Nanobody variants against lactoylglutathione lyase

The target is lactoylglutathione lyase (glyoxalase I) from Enterobacterales, an enzyme that helps detoxify methylglyoxal.

Target sequence: MRIAHIMLRVSNLTRSIKFYTEILNMDLLICKDFPNGKFTIAYVGYGGEFDGALIELTHNWEITEYEIGNGFGHIAIYTEDVFAICDKIILNGGNVVRMPGPKKYGETIIAFATDPDGYQIEFVEYKKTHSINRLNN

Starting nanobody: QVQLQESGGGLVQAGGSLRLSCAASGSGAIMLLVTWYRQAPGKQREWVATMVTERSKEYASSVEGRFTLSRDNAKNTVYLQMNSLKPEDTAVYYCNLFYKGRDYWGQGTQVTVSS

Predicted complex (target, then binder):
């Protein structure tokens, strides 16, 4: 079993697609209108359908705002350079709510941003050197 | 390799109309996330409009209500219908496709609106 996707309801689908693709470098795999239900769905992610979990972006055509509530935490994304992705988000008018820096008691660089609807995203530093070291033991 | 070509630019009187085309050629790239930009002399490139589907389109406030995006999937082409043109719309218009993590750009087409 694996996670296929996480669904987020978004108020402006084109805006959200541009954020996850152009800013976060995801691929847009599918975008489809469902006129009978008056909604549109997009799937974004890194690689193809089986290369990892996707994000489903769902827009109900007549809804301009959603209440996220206090129960949603965040989605975490690994990146090799947390500073670079935060700079790119800021340059493109996005919102970084915790600037890049190490965790308390750790060396791992993290940051927090919000997507265009306010869903929180954690960026977590990932260094490929750990994978190489596994092969030597 | 994906190649984009804009067409349909030209000289038009204020209040007139033009239809720009952005056609993709090369290996079967899907014209899904398509954006129009424009650049006037001495100014920064500005976003004009983005199309994903018939229900997922976005326009800059300066062109909303006057410009309309459409698509012909059989021709792998996106259109920008520009109505009620103003001298301020004078610029080179560029088409962008975001596809598999890369930006593809056309060479641009000149639009000139005379008063």

The site spans a target helix containing Thr14, Ile17, Lys18, Thr21 and Glu22, a strand running from Asp27 to Asp33, and nearby Trp61. The nanobody meets it with all three CDRs. Numbering is sequential along each chain, rather than by an antibody scheme, and every mutation is in the nanobody. All structures and outcomes here are computed, not measured in the lab. Each variant is made from, and compared with, the running best.

1. Does binding rise after Phe98Trp in CDR3? Prediction: Yes, it rises, and this variant becomes the running best. Phenylalanine packs against target Thr21 and Glu22. Tryptophan keeps both contacts, reaches target Asn25 and hydrogen-bonds to the backbone of target Met26. Its larger ring and its NH donor, which phenylalanine lacks, probably explain the gain.

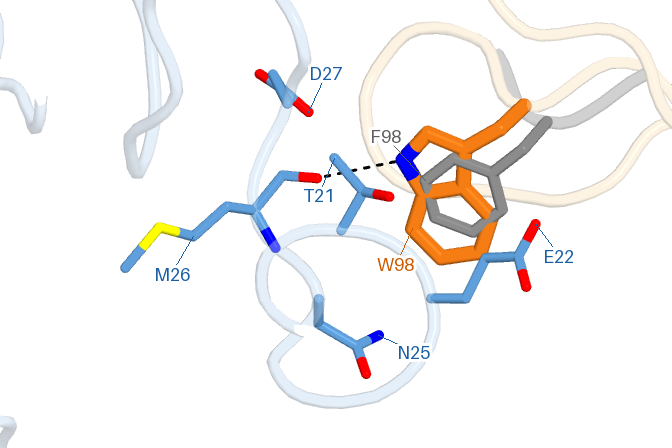
Phe98Trp beside target Thr21, Glu22, Asn25 and Met26, with the old side chain gray, the new one orange and target residues blue. Throughout, dashed lines are the polar contacts of just the one model drawn; only those that persist from model to model count as bonds in the text.

2. What do Ile30Arg in CDR1, with Arg55Val and Ser56Asn in CDR2, do to complex formation? Prediction: They leave it about the same and are not kept. Neither residue at position 30 holds a steady contact, and Val55 keeps arginine's contacts with target Asp33 and Trp61. Asn56 trades serine's backbone hydrogen bond to target Thr14 for packing on target Leu13 and a hydrogen bond to target Thr40. Gains and losses may cancel.

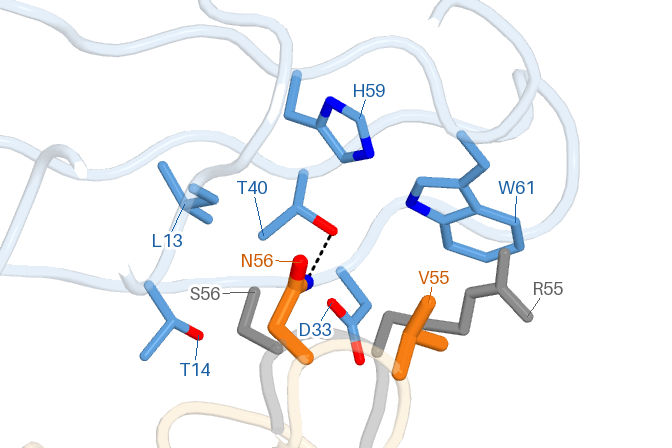
Ser56Asn and Arg55Val with target Leu13, Thr14, Asp33, Thr40 and Trp61.

3. How would Glu58Asp in CDR2 change the interaction? Prediction: It would strengthen it, so Asp58 is carried forward. Both acids rest against target Thr14, while nanobody Thr35 gains a hydrogen bond to target Lys18. The shorter side chain may let the nanobody settle differently, but its own contacts do not explain the gain.

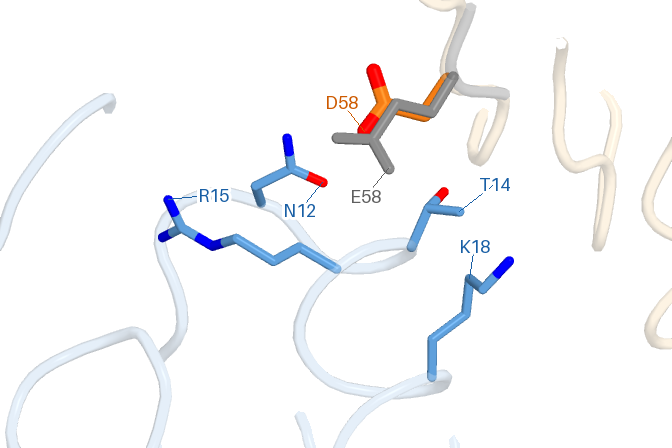
Glu58Asp with target Asn12, Thr14, Arg15 and Lys18.

4. Does binding rise after Thr53Ser and Ser56Asn in CDR2, with Gly101Arg in CDR3? Prediction: Yes, it rises, and all three join the running best. Ser53 keeps threonine's hydrogen bond to target Asp33 but loses its packing. Asn56 leaves target Thr14 for Leu13 and Thr40, hydrogen-bonding to the latter. Arg101 retains glycine's backbone bond to target Asp27, packs against target Asn25 and Asp27, and bonds to the Asn25 backbone. A long, positive side chain plausibly suits this acidic spot, though no mutation can be credited alone.

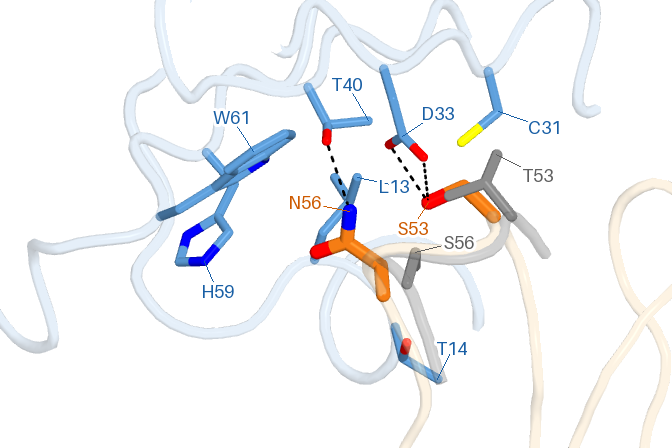
Ser56Asn and Thr53Ser with target Leu13, Thr14, Cys31, Asp33 and Thr40.

5. What does Arg55Val alone do to complex formation? Prediction: It leaves it essentially unaffected, and Arg55 stays. Both residues pack against target Asp33 and Trp61 and bond to Asp33 through their backbone. The positive charge therefore appears dispensable.

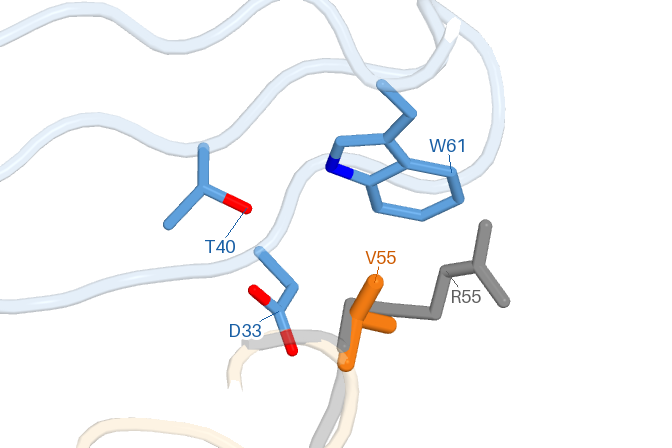
Arg55Val with target Asp33, Thr40 and Trp61.

6. How would Ser53Tyr, Trp98Met and Arg101Trp change the interaction? Prediction: They would greatly weaken it and are discarded. The variant cannot be placed reliably on the target, so its contacts are unknown. It gives up the side chains that bonded to target Asp33, Met26 and Asn25, and adds bulky rings at 53 and 101. Any of these changes could be responsible.

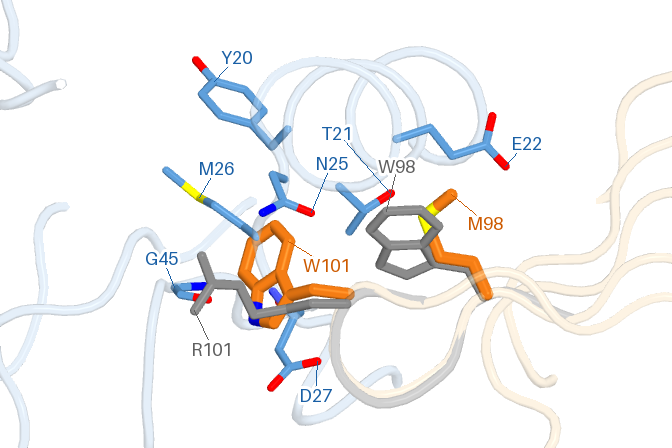
Arg101Trp and Trp98Met, laid onto the earlier design's pose, near target Thr21, Glu22, Asn25, Met26 and Asp27.

7. Does binding rise after Leu32Pro and Thr35Ile in CDR1, with Arg101Gly? Prediction: No, it falls sharply, and the running best stands. No dependable bound arrangement emerges. Leu32 had packed against target Leu28 and Ile30, and Thr35 had grazed target Lys18 and Glu22. Glycine gives up arginine's side-chain contacts, but earlier designs tolerated it. Suspicion thus leans toward proline distorting CDR1, or isoleucine sitting poorly beside charged residues.

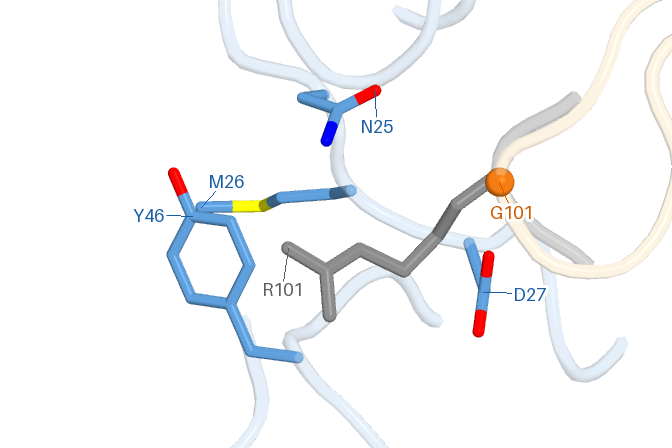
Arg101Gly with target Asn25, Met26, Asp27 and Tyr46.

8. What does Lys100Arg in CDR3 do to complex formation? Prediction: It makes little difference, and Lys100 stays. Either residue only brushes target Asp27, so exchanging one long, positive side chain for another probably offers nothing new.

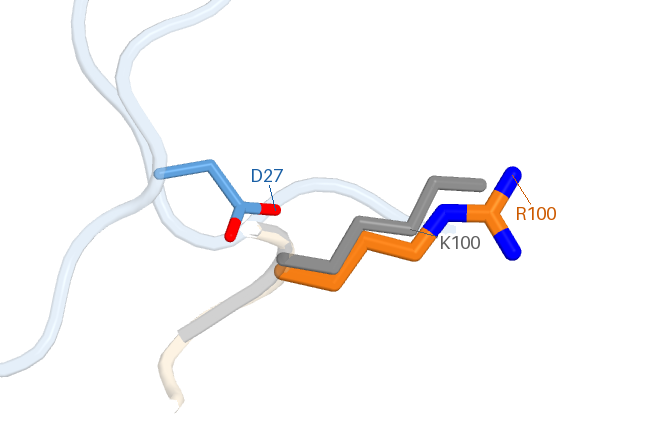
Lys100Arg with target Asp27.

9. How would Arg55Lys change the interaction? Prediction: It likely wouldn't change it, and it is not kept. Lysine reproduces the backbone bond to target Asp33 and the packing on target Asp33 and Trp61. Nanobody Arg101 also picks up a contact with target Met26, without evident benefit.

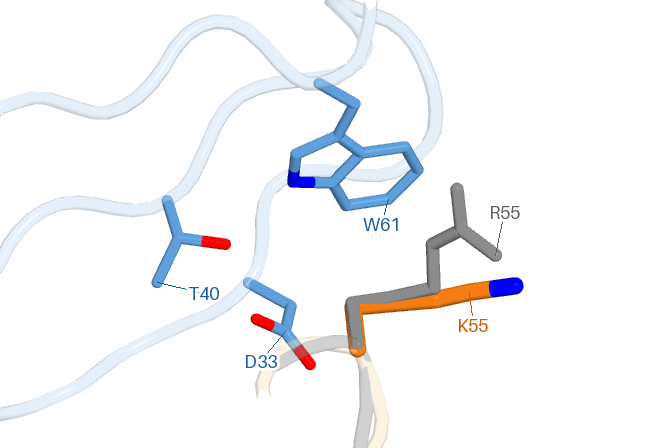
Arg55Lys with target Asp33, Thr40 and Trp61.

10. Does binding rise after Asn56Asp? Prediction: No, it falls steeply, so Asn56 stays. Aspartate still touches target Leu13 and bonds to target Thr40, even adding bonds to target His59 and Thr14. However, it brings a negative charge close to target Asp33, and nanobody Arg55 stops packing on that residue. Since asparagine and aspartate are nearly the same shape, repulsion probably outweighs the extra hydrogen bonds.

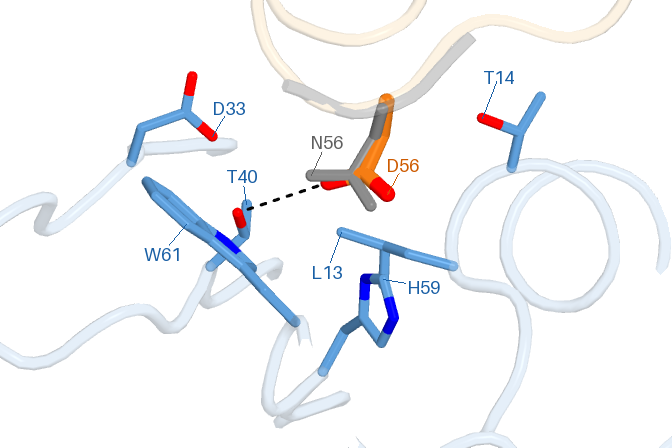
Asn56Asp with target Leu13, Thr14, Asp33, Thr40 and His59.

11. What do Arg55Ala and Asn56Trp, with Tyr99Arg in CDR3, do to complex formation? Prediction: They strongly disfavour it and are dropped. Ala55 preserves arginine's contacts, and Arg99 just skims target Asp27, where tyrosine had no steady partner. Trp56 spreads over target Asn12, Leu13, Thr14 and His59 and bonds to Thr14, but loses the bond to target Thr40. Nanobody Val52 also loses contact with target Thr14. The bulky ring may displace CDR2, although it is not tested alone.

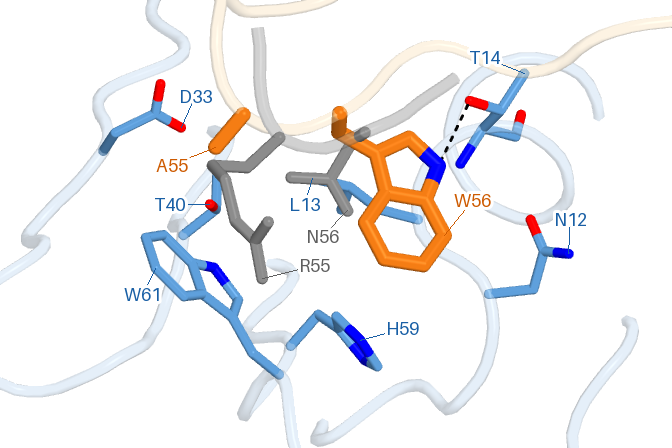
Asn56Trp and Arg55Ala with target Leu13, Thr14, Asp33, Thr40, His59 and Trp61.

12. How would Ala29Val in CDR1, Arg55Val, and Asp103Ser in CDR3 change the interaction? Prediction: They would strengthen it, and all three are carried forward. Position 29 has no steady contact before or after, and Val55 keeps the contacts it had when it proved neutral alone. Ser103 holds no steady contact either, but removes a negative charge near target Glu22. Relief of that repulsion is a plausible, unconfirmed cause. Elsewhere, nanobody Asp58 gains a hydrogen bond to target Asn12, and Arg101 packs against target Met26.

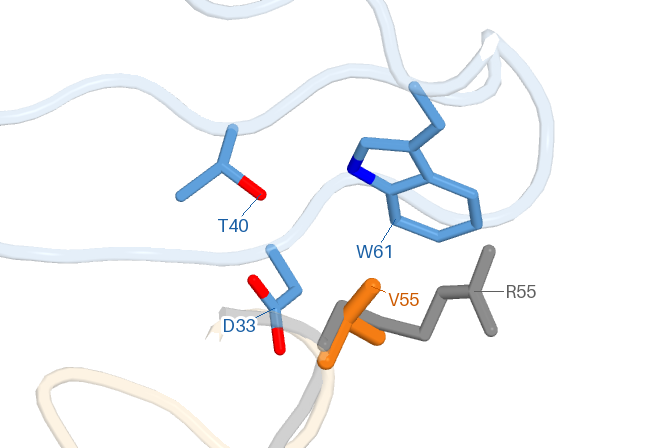
Arg55Val with target Asp33, Thr40 and Trp61.

13. Does binding rise after Leu33Ile in CDR1, with Ser53Asp and Asn56Phe? Prediction: No, it falls greatly, and none is kept. The modelled placement is too uncertain to read contacts from. Leu33 had packed on target Ile17, while Ser53 and Asn56 had bonded to target Asp33 and Thr40. An acid at 53 could repel target Asp33, and phenylalanine cannot replace asparagine's bond, but the effects cannot be separated.

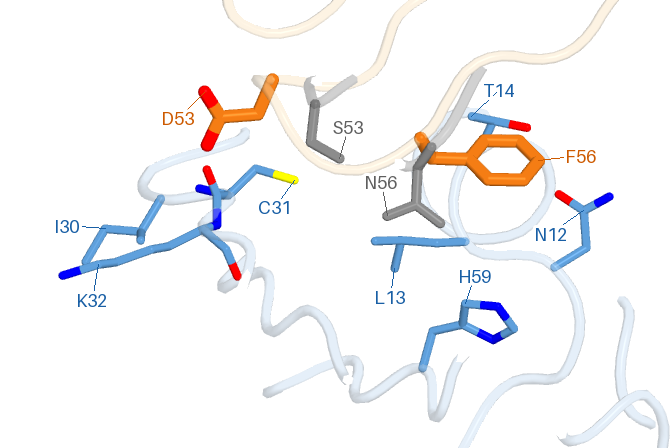
Asn56Phe and Ser53Asp, laid onto the earlier design's pose, near target Leu13, Thr14, Cys31 and His59.

14. What does Lys100Arg do to complex formation in the present running best? Prediction: It leaves it about the same, and Lys100 stays. Position 100 now bonds to target Asp27 through its backbone, which lysine and arginine do equally.

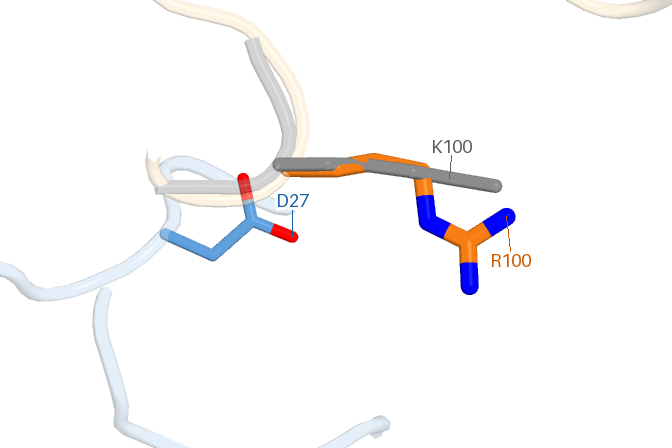
Lys100Arg with target Asp27.

15. How would Ile30Arg alone change the interaction? Prediction: It likely wouldn't change it, and it is not kept. Isoleucine has no steady contact, whereas arginine bonds to the backbone of target Leu29. Meanwhile nanobody Leu32 loses its packing on target Ile30, which may offset the new bond.

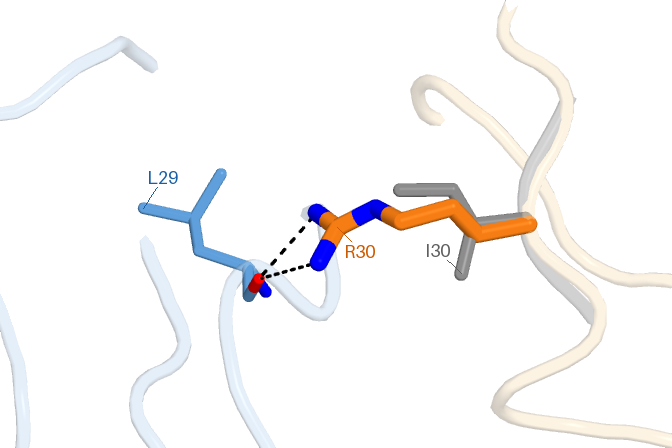
Ile30Arg with target Leu29.

The overall best is variant 12, which has a confidently modelled interface and is predicted to bind far better than the start. It carries Ala29Val, Thr53Ser, Arg55Val, Ser56Asn, Glu58Asp, Phe98Trp, Gly101Arg and Asp103Ser.

Final nanobody: QVQLQESGGGLVQAGGSLRLSCAASGSGVIMLLVTWYRQAPGKQREWVATMVSEVNKDYASSVEGRFTLSRDNAKNTVYLQMNSLKPEDTAVYYCNLWYKRRSYWGQGTQVTVSS

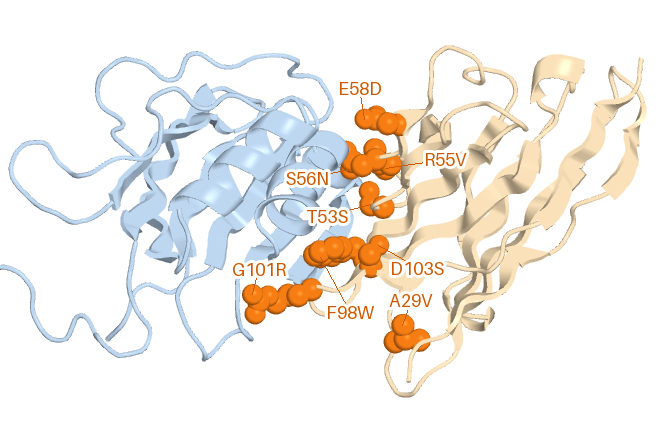
The final complex, with the target pale blue, the nanobody pale orange and side chains that differ from the start as orange spheres.

For this target, the predictions favour hydrophobic side chains at nanobody positions 32, 33 and 52, covering target Leu13, Ile17, Leu28, Ile30 and Cys31. Around them, Thr50 bonds to target Lys18, a small hydroxyl at 53 to target Asp33, and neutral Asn56 to target Thr40. Single mutations support a short acid at 58 and tryptophan at 98, whose ring both packs and bonds to the target backbone. Arg101 beside target Asp27 has support only in combination. Positions 30, 55 and 100 tolerate the alternatives tested alone.

The predictions argue most clearly against a negative charge at 56, near target Asp33, and more tentatively against acids at 53 and 103. Bulky rings at 53, 56 or 101 and proline at 32 appear only in combinations predicted to bind much worse, so they warrant caution.